User: The target is a Roadblock/LAMTOR2 domain-containing protein from Bradymonadales: MSALPVNLERRRKRSTQTITALTLQLEHIFEREHLRNFTLGDSRGLVIAQAGDSAESDILAAYAPLLCRSTEKGHRERILARMPQFVPGIESDAIHVKSFEVDGEPLFLTIVGQPGVYRHVGMYRAVTGVRRILGQIPPA

The starting antibody Fv is: VH: QVQLVQSGAEVKKPGASVKVSCKASGYTFTDHYMHWVRQAPGQGLEWMGYINPYSGTTKYNEKFKGKATMTSDTSASTAYMELSSLRSDDTAVYYCARTESLALLIFPYWGQGTTVTVSS VL: DIVMTQSPSTLSASVGDRVTITCKASQSINDYFAWYQQKPGKAPKLLISDASSLQSGVPSRFSGSGSGTEFTLTISSLQPDDFATYFCQQDWSATVTFGQGTKLEIK

Structure prediction before any mutation:
């Protein structure tokens, strides 16, 4: 069996219905939690769905896999120290990233909210909702 | 084997415009930004900006806002950079370049360059 | 914009020499820094990323060091293929900037 099967590439071809459902899920939590941004991205750093400024979401999605790949001490700090260059006024303790899998595909949810406040329930609901929505897509 | 193949050299008069193309192969075109870098004769390199082919979102170095317009055609896996109101100091080699990942601004992949000459 | 200043502008050296090229940033950029090699008529080639990380396929005689504002490229034993122009780059800022270049000439 191939170590990098072509089937994993299909995760990038999502229907308009699926993208809309994901977007509504993120927007609901974004509004309730008064977030600055809420972004769902893939392992290559591409935005799947988001709530908030789209240019900020592009940056957040690009960084999320690197933020979660903390292989060395200080790596996360190094990445976050640069973030204000791209997302004005952002503080490192306002950014929270959760990695998870759906059908073998690594996905990343990024919350940008109030500094020092992490909305654990909102993140949990978002992960659960994303898994449910994407789990309705038939396997290849 | 990422390849970036650019359009051929151009000679233009001041006031004209030029559109340089960069055809990508060896990867999924919409997975990566396409950057543009210029090099005036005998000079260093200047980053001009990028386009995200997936969304169409662009970011320009402030120096080139209003001069450069970056677009793409996803069906052709091709990025474009158009220069307007050309002046003699727009004479340069223009490169397209790609990063390894979206979070990086370093360039392991370059096109061969397109020479644009603006002379009266 | 962050100004990257290279020294020297031109360096003459012989095959087998150890050479050092310096690049100074106008503000701290941590290790968000790269070195490129460019030969006439060719696109730049990335040599070193993150100040010290050698790119795949680059000979081990090349090394980079530095953090903050001062960075160094060293070629431990110069080969004929190494005569080229070298550029530094910062990628700390959203606006990427390059140094003006250092021409390494045979002599």
């Amino acid at each position: 069996m191939s170590a990098l099967p072509v089937n994993l590439e299909r995760r990038r071809k999502r229907s308009t219905q699926t993208i809309t459902a994901l977007t509504l899920q993120l927007e609901h939590i974004f509004e309730r939690e008064h977030l600055r941004n809420f972004t769902l991205g893939d392992s290559r750093g591409l935005v799947i769905a988001q709530a908030g400024d789209s240019a900020e979401s592009d940056i957040l999605a690009a960084y999320a896999p690197l933020l979660c790949r903390s292989t060395e001490k200080g790596h996360r700090e190094r990445i976050l120290a640069r973030m204000p260059q791209f997302v004005p006024g952002i503080e490192s303790d306002a950014i929270h990233v959760k990695s998870f899998e759906v059908d073998g595909e690594p996905l990343f949810l990024t919350i940008v909210g109030q500094p020092g406040v992490y909305r654990h329930v909102g993140m949990y609901r978002a992960v659960t909702g994303v898994r449910r929505i994407l789990g309705q897509i038939p396997p290849a | 084997q990422v390849q970036l193949v650019q359009s051929g050299a151009e000679v233009k008069k001041p006031g004209a415009s030029v559109k340089v193309s960069c055809k990508a192969s060896g990867y999924t075109f919409t997975d990566h930004y396409m950057h543009w870098v210029r090099q005036a004769p005998g000079q260093g390199l200047e980053w001009m900006g990028y386009i995200n082919p997936y969304s169409g979102t662009t970011k320009y170095n402030e120096k080139f806002k209003g001069k450069a317009t970056m677009t793409s055609d996803t069906s052709a896996s091709t990025a474009y950079m158009e220069l307007s109101s050309l002046r003699s100091d727009d004479t340069a080699v223009y490169y397209c370049a790609r990063t390894e990942s979206l979070a990086l601004l370093i360039f392991p992949y370059w096109g061969q360059g397109t020479t644009v000459t603006v002379s009266s | 914009d962050i100004v990257m200043t290279q020294s020297p502008s031109t360096l003459s050296a012989s095959v087998g020499d150890r050479v050092t090229i310096t690049c100074k940033a106008s503000q701290s950029i941590n290790d968000y820094f790269a070195w490129y090699q460019q030969k006439p008529g060719k696109a730049p080639k990335l040599l070193i990323s993150d100040a010290s990380s050698l790119q795949s396929g680059v000979p081990s005689r090349f090394s980079g060091s530095g953090s903050g504002t001062e960075f160094t490229l060293t070629i431990s034993s110069l080969q004929p293929d190494d005569f080229a122009t070298y550029f530094c780059q910062q990628d700390w800022s959203a606006t990427v900037t390059f140094g003006q270049g250092t021409k390494l000439e045979i002599k």

Where do they meet?

Reply: Every effect described here is computed from a predicted structure, so neither structures nor outcomes are measured. HC and LC mark the antibody's heavy and light chains, each numbered sequentially.

HC Asp31 forms salt bridges with target Arg12 and Arg44. The third HC binding loop lies across target Gly45 and Leu46, in a loop, and Ala62, Tyr63 and Phe86, in helices. The LC meets a helical stretch from target Arg78 to Phe86, pairing aspartates with its arginines.

User: What does alanine do in place of LC Trp92?

Reply: The tryptophan rests against target Ala81, Arg82 and Gln85. Replacing it is predicted to weaken binding, so it stays. The antibody adopts a different pose, with the alanine grazing target Val121, Tyr124 and Arg125. A large side chain here probably helps seat the LC.

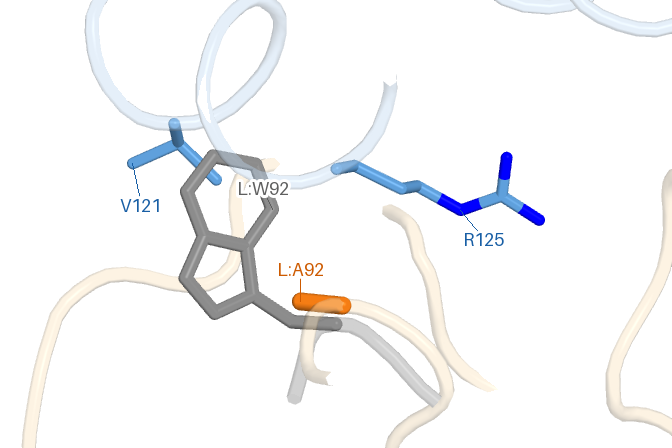
Alanine (orange) in place of LC Trp92 (gray), with the old binder overlaid on the new pose near target Val121 and Arg125 (blue). These views use one predicted model apiece and draw its polar contacts as dashes; some don't hold up in repeat predictions, and the text doesn't count them.

User: And phenylalanine in place of HC Asn52?

Reply: This asparagine, in the second HC binding loop, only brushes target Asp58. The change is predicted to strengthen binding and is carried forward. The ring lies against target Leu46, suggesting that a larger, nonpolar side chain fills this space better.

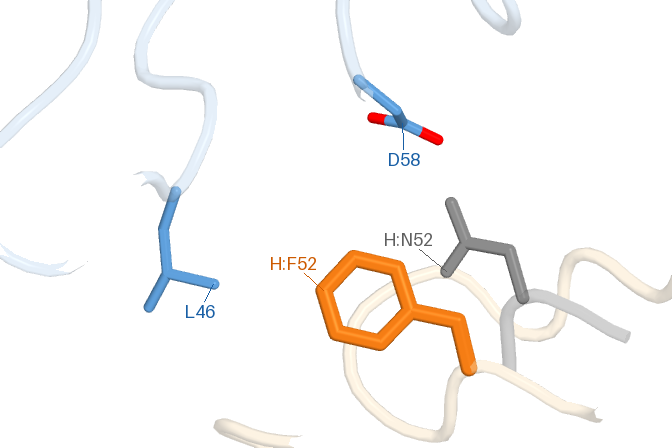
Phenylalanine in place of HC Asn52, beside target Leu46 and Asp58.

User: What about histidine in place of HC Tyr54?

Reply: The tyrosine leans on target Leu46 and hydrogen-bonds to the Val47 backbone. Predicted binding is about the same, and tyrosine stays. Histidine only skims Leu46, so the contacts do not explain the even result.

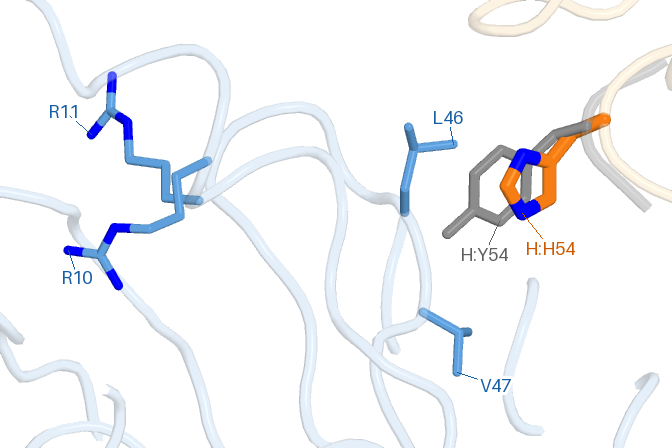
Histidine in place of HC Tyr54, with target Arg10, Arg11, Leu46 and Val47.

User: How does tyrosine fare in place of LC Trp92?

Reply: The tryptophan covers target Ala81, Arg82 and Gln85. Tyrosine is predicted to weaken binding and is set aside. It reaches Arg82 and Gln85 but not Ala81. Elsewhere, HC Thr57 gains a hydrogen bond to target Asp58, while HC Ala103 and LC Asp31 lose packing against target Ala62 and Arg78, respectively. The cost may be spread over these shifts.

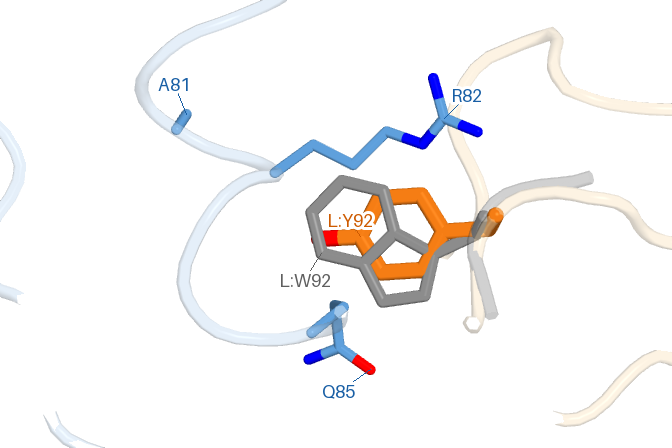
Tyrosine in place of LC Trp92, beside target Ala81, Arg82 and Gln85.

User: And proline in place of LC Tyr32?

Reply: This tyrosine lies against target Arg78 and Arg82 and hydrogen-bonds to the Arg78 backbone. Proline is predicted to weaken binding greatly and is dropped. The antibody can no longer be placed reliably, so new contacts are unknown. Losing the aromatic ring and hydroxyl is a plausible cause.

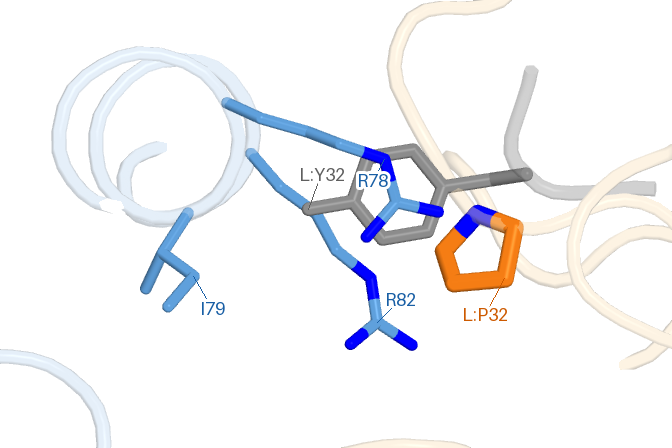
Proline in place of LC Tyr32, overlaid on the earlier pose with target Arg78, Ile79 and Arg82.

User: What about arginine in place of LC Tyr32?

Reply: The same contacts with target Arg78 and Arg82 are involved. This too is predicted to weaken binding sharply, and tyrosine stays. Again no dependable pose emerges. Charge repulsion may contribute, but the two trials together point to the missing tyrosine.

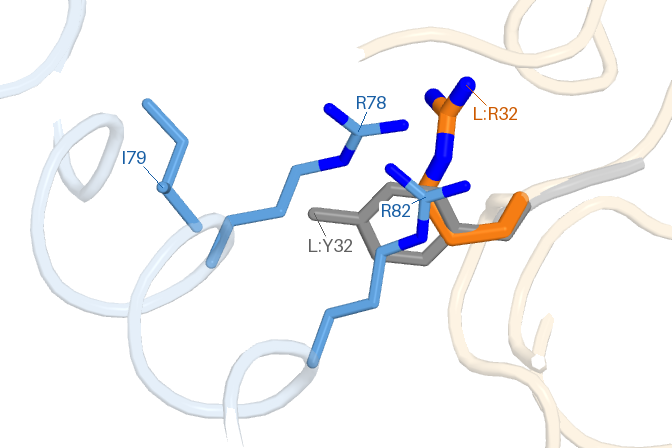
Arginine in place of LC Tyr32, overlaid on the earlier pose with target Arg78, Ile79 and Arg82.

User: What happens with asparagine in place of HC Thr57?

Reply: The threonine hardly reaches target Asp58. Asparagine is predicted to strengthen binding and joins the best design so far. It hydrogen-bonds to target Ser54 and Asp58 and sits against Ala55, while HC Ser55 also bonds to Asp58. An amide can both donate and accept hydrogen bonds, which likely suits this polar patch and outweighs packing lost at target Ala62 and Arg78.

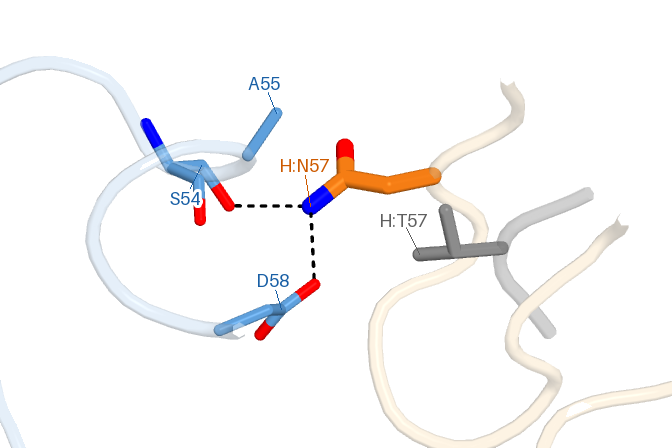
Asparagine in place of HC Thr57, with target Ser54, Ala55 and Asp58.

User: On that design, what does histidine do in place of HC Tyr54?

Reply: The tyrosine now touches target Leu46 and Val47 and bonds to the Val47 backbone. Here the change is predicted to strengthen binding, and it is kept. Histidine retains both the Leu46 packing and the backbone bond. HC Asn57 is the only sequence difference from the earlier histidine trial, so it may position the loop to suit the smaller ring.

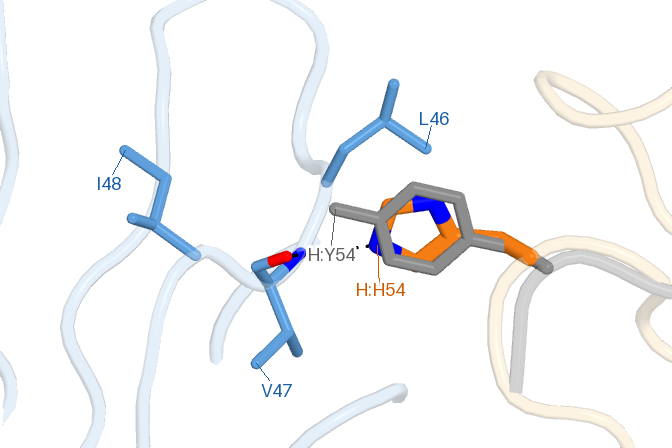
Histidine in place of HC Tyr54, beside target Leu46, Val47 and Ile48.

User: And phenylalanine in place of LC Trp92?

Reply: The tryptophan still covers target Ala81, Arg82 and Gln85, with a backbone hydrogen bond to Arg82. Predicted binding is essentially unchanged, so tryptophan remains. Phenylalanine keeps all but the Ala81 contact, LC Ser93 gains a bond to target Gln85, and HC Asp31 settles against target Leu46. Reaching Ala81 therefore seems dispensable in this setting.

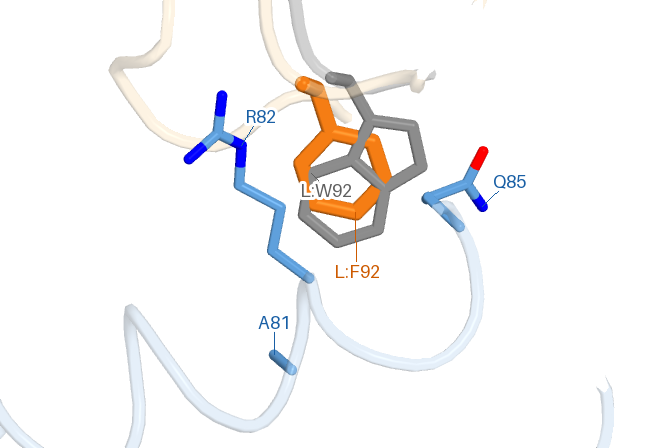
Phenylalanine in place of LC Trp92, with target Ala81, Arg82 and Gln85.

User: What about leucine in place of HC Tyr33, isoleucine in place of HC Phe52 and tyrosine in place of LC Trp92, together?

Reply: HC Tyr33 grazes target Asp58 and Ile59, HC Phe52 rests on target Leu46 and Asp58, and LC Trp92 sits as before. The combination is predicted to weaken binding greatly and is discarded. The leucine makes no lasting contact, the isoleucine loses Leu46, and the tyrosine loses target Ala81. HC Leu102 also shifts from target Gly45 toward Asp58 and Ile59, and HC Ala103 loses its backbone bond to target Tyr63. That disturbance may matter, but no single change can be blamed.

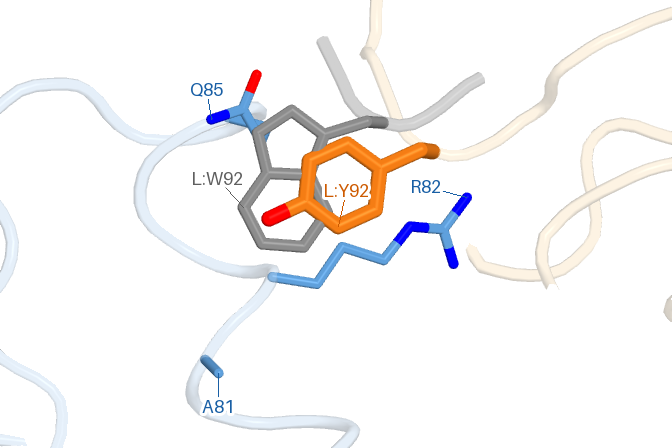
Tyrosine in place of LC Trp92 within this combination, beside target Ala81, Arg82 and Gln85.

User: And glycine in place of HC Asp31, serine in place of LC Asp91 and tyrosine in place of LC Trp92?

Reply: HC Asp31 forms a salt bridge with target Arg44. Both LC residues make backbone bonds to target Arg82, and the tryptophan adds its packing. Together the changes are predicted to weaken binding, so none is kept. Glycine gives up the salt bridge, though both backbone bonds survive. Target Arg78 also loses its contacts with LC Tyr32 and Asp50. Lost charge pairing is a possible cause, but the changes cannot be separated.

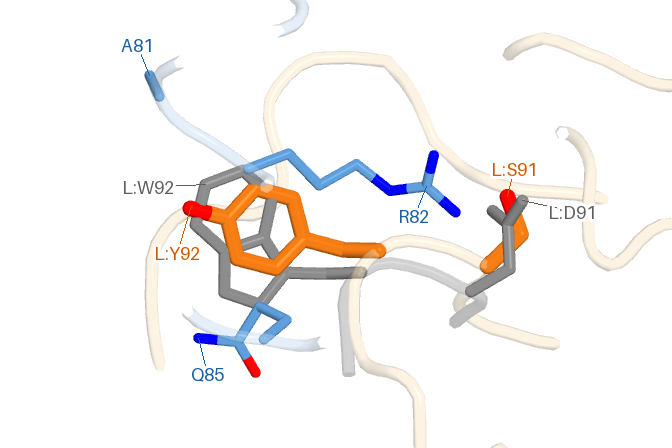
Tyrosine in place of LC Trp92 and serine in place of LC Asp91, with target Ala81, Arg82 and Gln85.

User: How does leucine fare in place of HC Phe52?

Reply: The ring contacts target Leu46 and Asp58. Predicted binding holds roughly level, and phenylalanine stays. Leucine keeps only Asp58, while HC Asp31 picks up Leu46. Nonpolar bulk may matter more here than aromaticity.

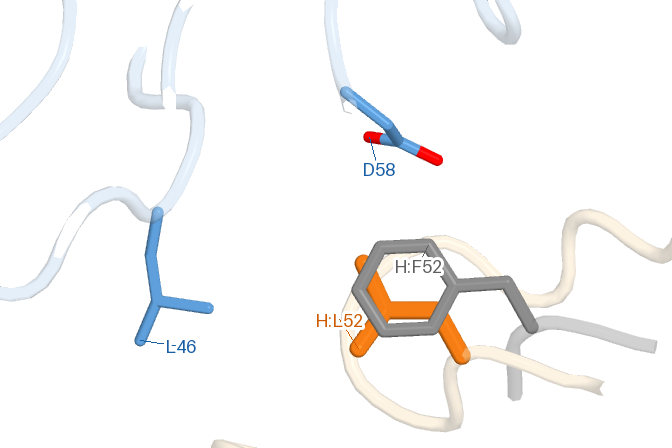
Leucine in place of HC Phe52, beside target Leu46 and Asp58.

User: What about tyrosine in place of HC His32, arginine in place of HC Leu104 and tyrosine in place of LC Trp92?

Reply: Neither HC residue touches the target consistently, while the tryptophan covers target Ala81, Arg82 and Gln85. This set is predicted to strengthen binding, and all three enter the best design so far. HC Tyr32 hydrogen-bonds to target Arg44, and LC Tyr92 holds Arg82 and Gln85. However, HC Arg104 puts a like charge near Arg82, and target Arg78 loses its contacts with LC Tyr32 and Asp50. The new bond may help, but the contacts do not fully explain the gain, and no change earns the credit alone.

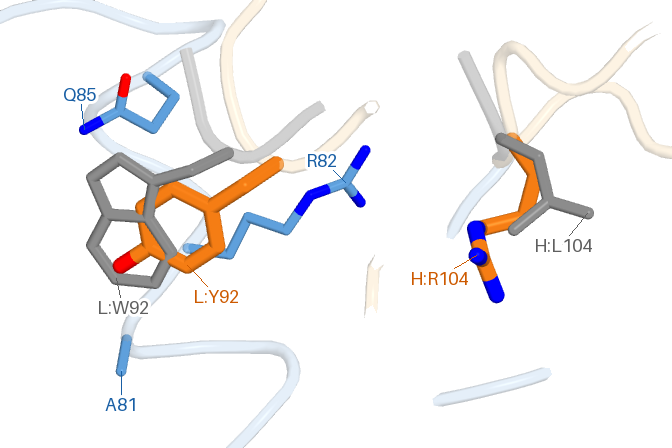
Tyrosine in place of LC Trp92 and arginine in place of HC Leu104, with target Ala81, Arg82 and Gln85.

User: And serine in place of HC Leu102?

Reply: The leucine nestles among target Gly45, Leu46 and Ala62. Serine is predicted to weaken binding severely, so leucine stays. The serine merely brushes target Arg44, Gly45 and Ala62, and is probably too small and polar for this nonpolar patch.

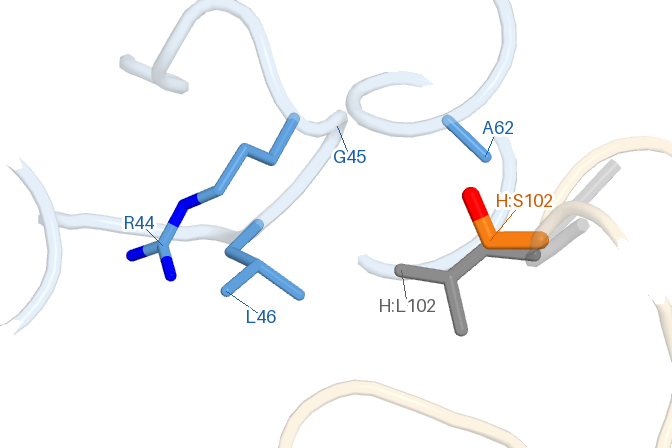
Serine in place of HC Leu102, with target Arg44, Gly45, Leu46 and Ala62.

User: What does glutamine do in place of LC Ser93?

Reply: The serine lightly touches target Gln85 and Phe86. The change is predicted to weaken binding greatly and is dropped. Glutamine makes the same faint contacts, LC Tyr92 gains a bond to the target Ala81 backbone, and HC Asp31 slips off target Leu46. These shifts do not explain so large an effect.

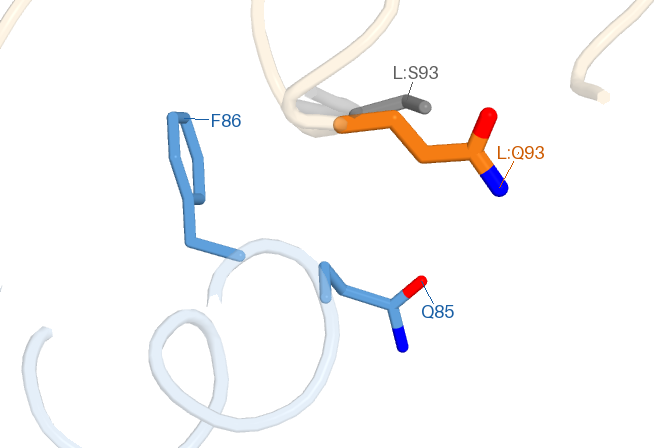
Glutamine in place of LC Ser93, beside target Gln85 and Phe86.

User: Which design is best overall?

Reply: It carries HC Tyr32, Phe52, His54, Asn57 and Arg104, plus LC Tyr92. Together these are predicted to strengthen binding greatly over the start, with a confidently modelled interface.

Its sequence is: VH: QVQLVQSGAEVKKPGASVKVSCKASGYTFTDYYMHWVRQAPGQGLEWMGYIFPHSGNTKYNEKFKGKATMTSDTSASTAYMELSSLRSDDTAVYYCARTESLARLIFPYWGQGTTVTVSS VL: DIVMTQSPSTLSASVGDRVTITCKASQSINDYFAWYQQKPGKAPKLLISDASSLQSGVPSRFSGSGSGTEFTLTISSLQPDDFATYFCQQDYSATVTFGQGTKLEIK

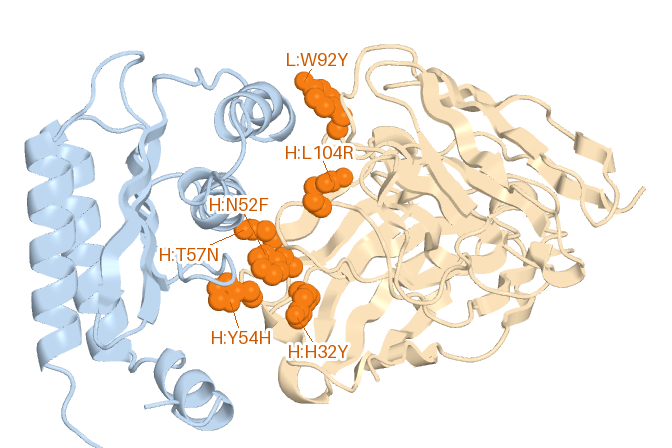
The final complex, with the target pale blue, the antibody pale orange and the changed side chains as orange spheres.

User: What does this target want from a binder?

Reply: The predictions favor nonpolar bulk around target Leu46, with leucine at HC 102 and phenylalanine or leucine at HC 52. They favor asparagine at HC 57 to bond with target Ser54 and Asp58 and, once it is present, histidine at HC 54. Target Arg44 is met by HC Asp31 and Tyr32, though neither is tested alone. Near target Arg82, they favor tyrosine at LC 32 and an aromatic ring at LC 92, where tyrosine by itself does worse than tryptophan.

They argue against proline or arginine at LC 32, alanine at LC 92, glutamine at LC 93, and a small polar residue such as serine at HC 102.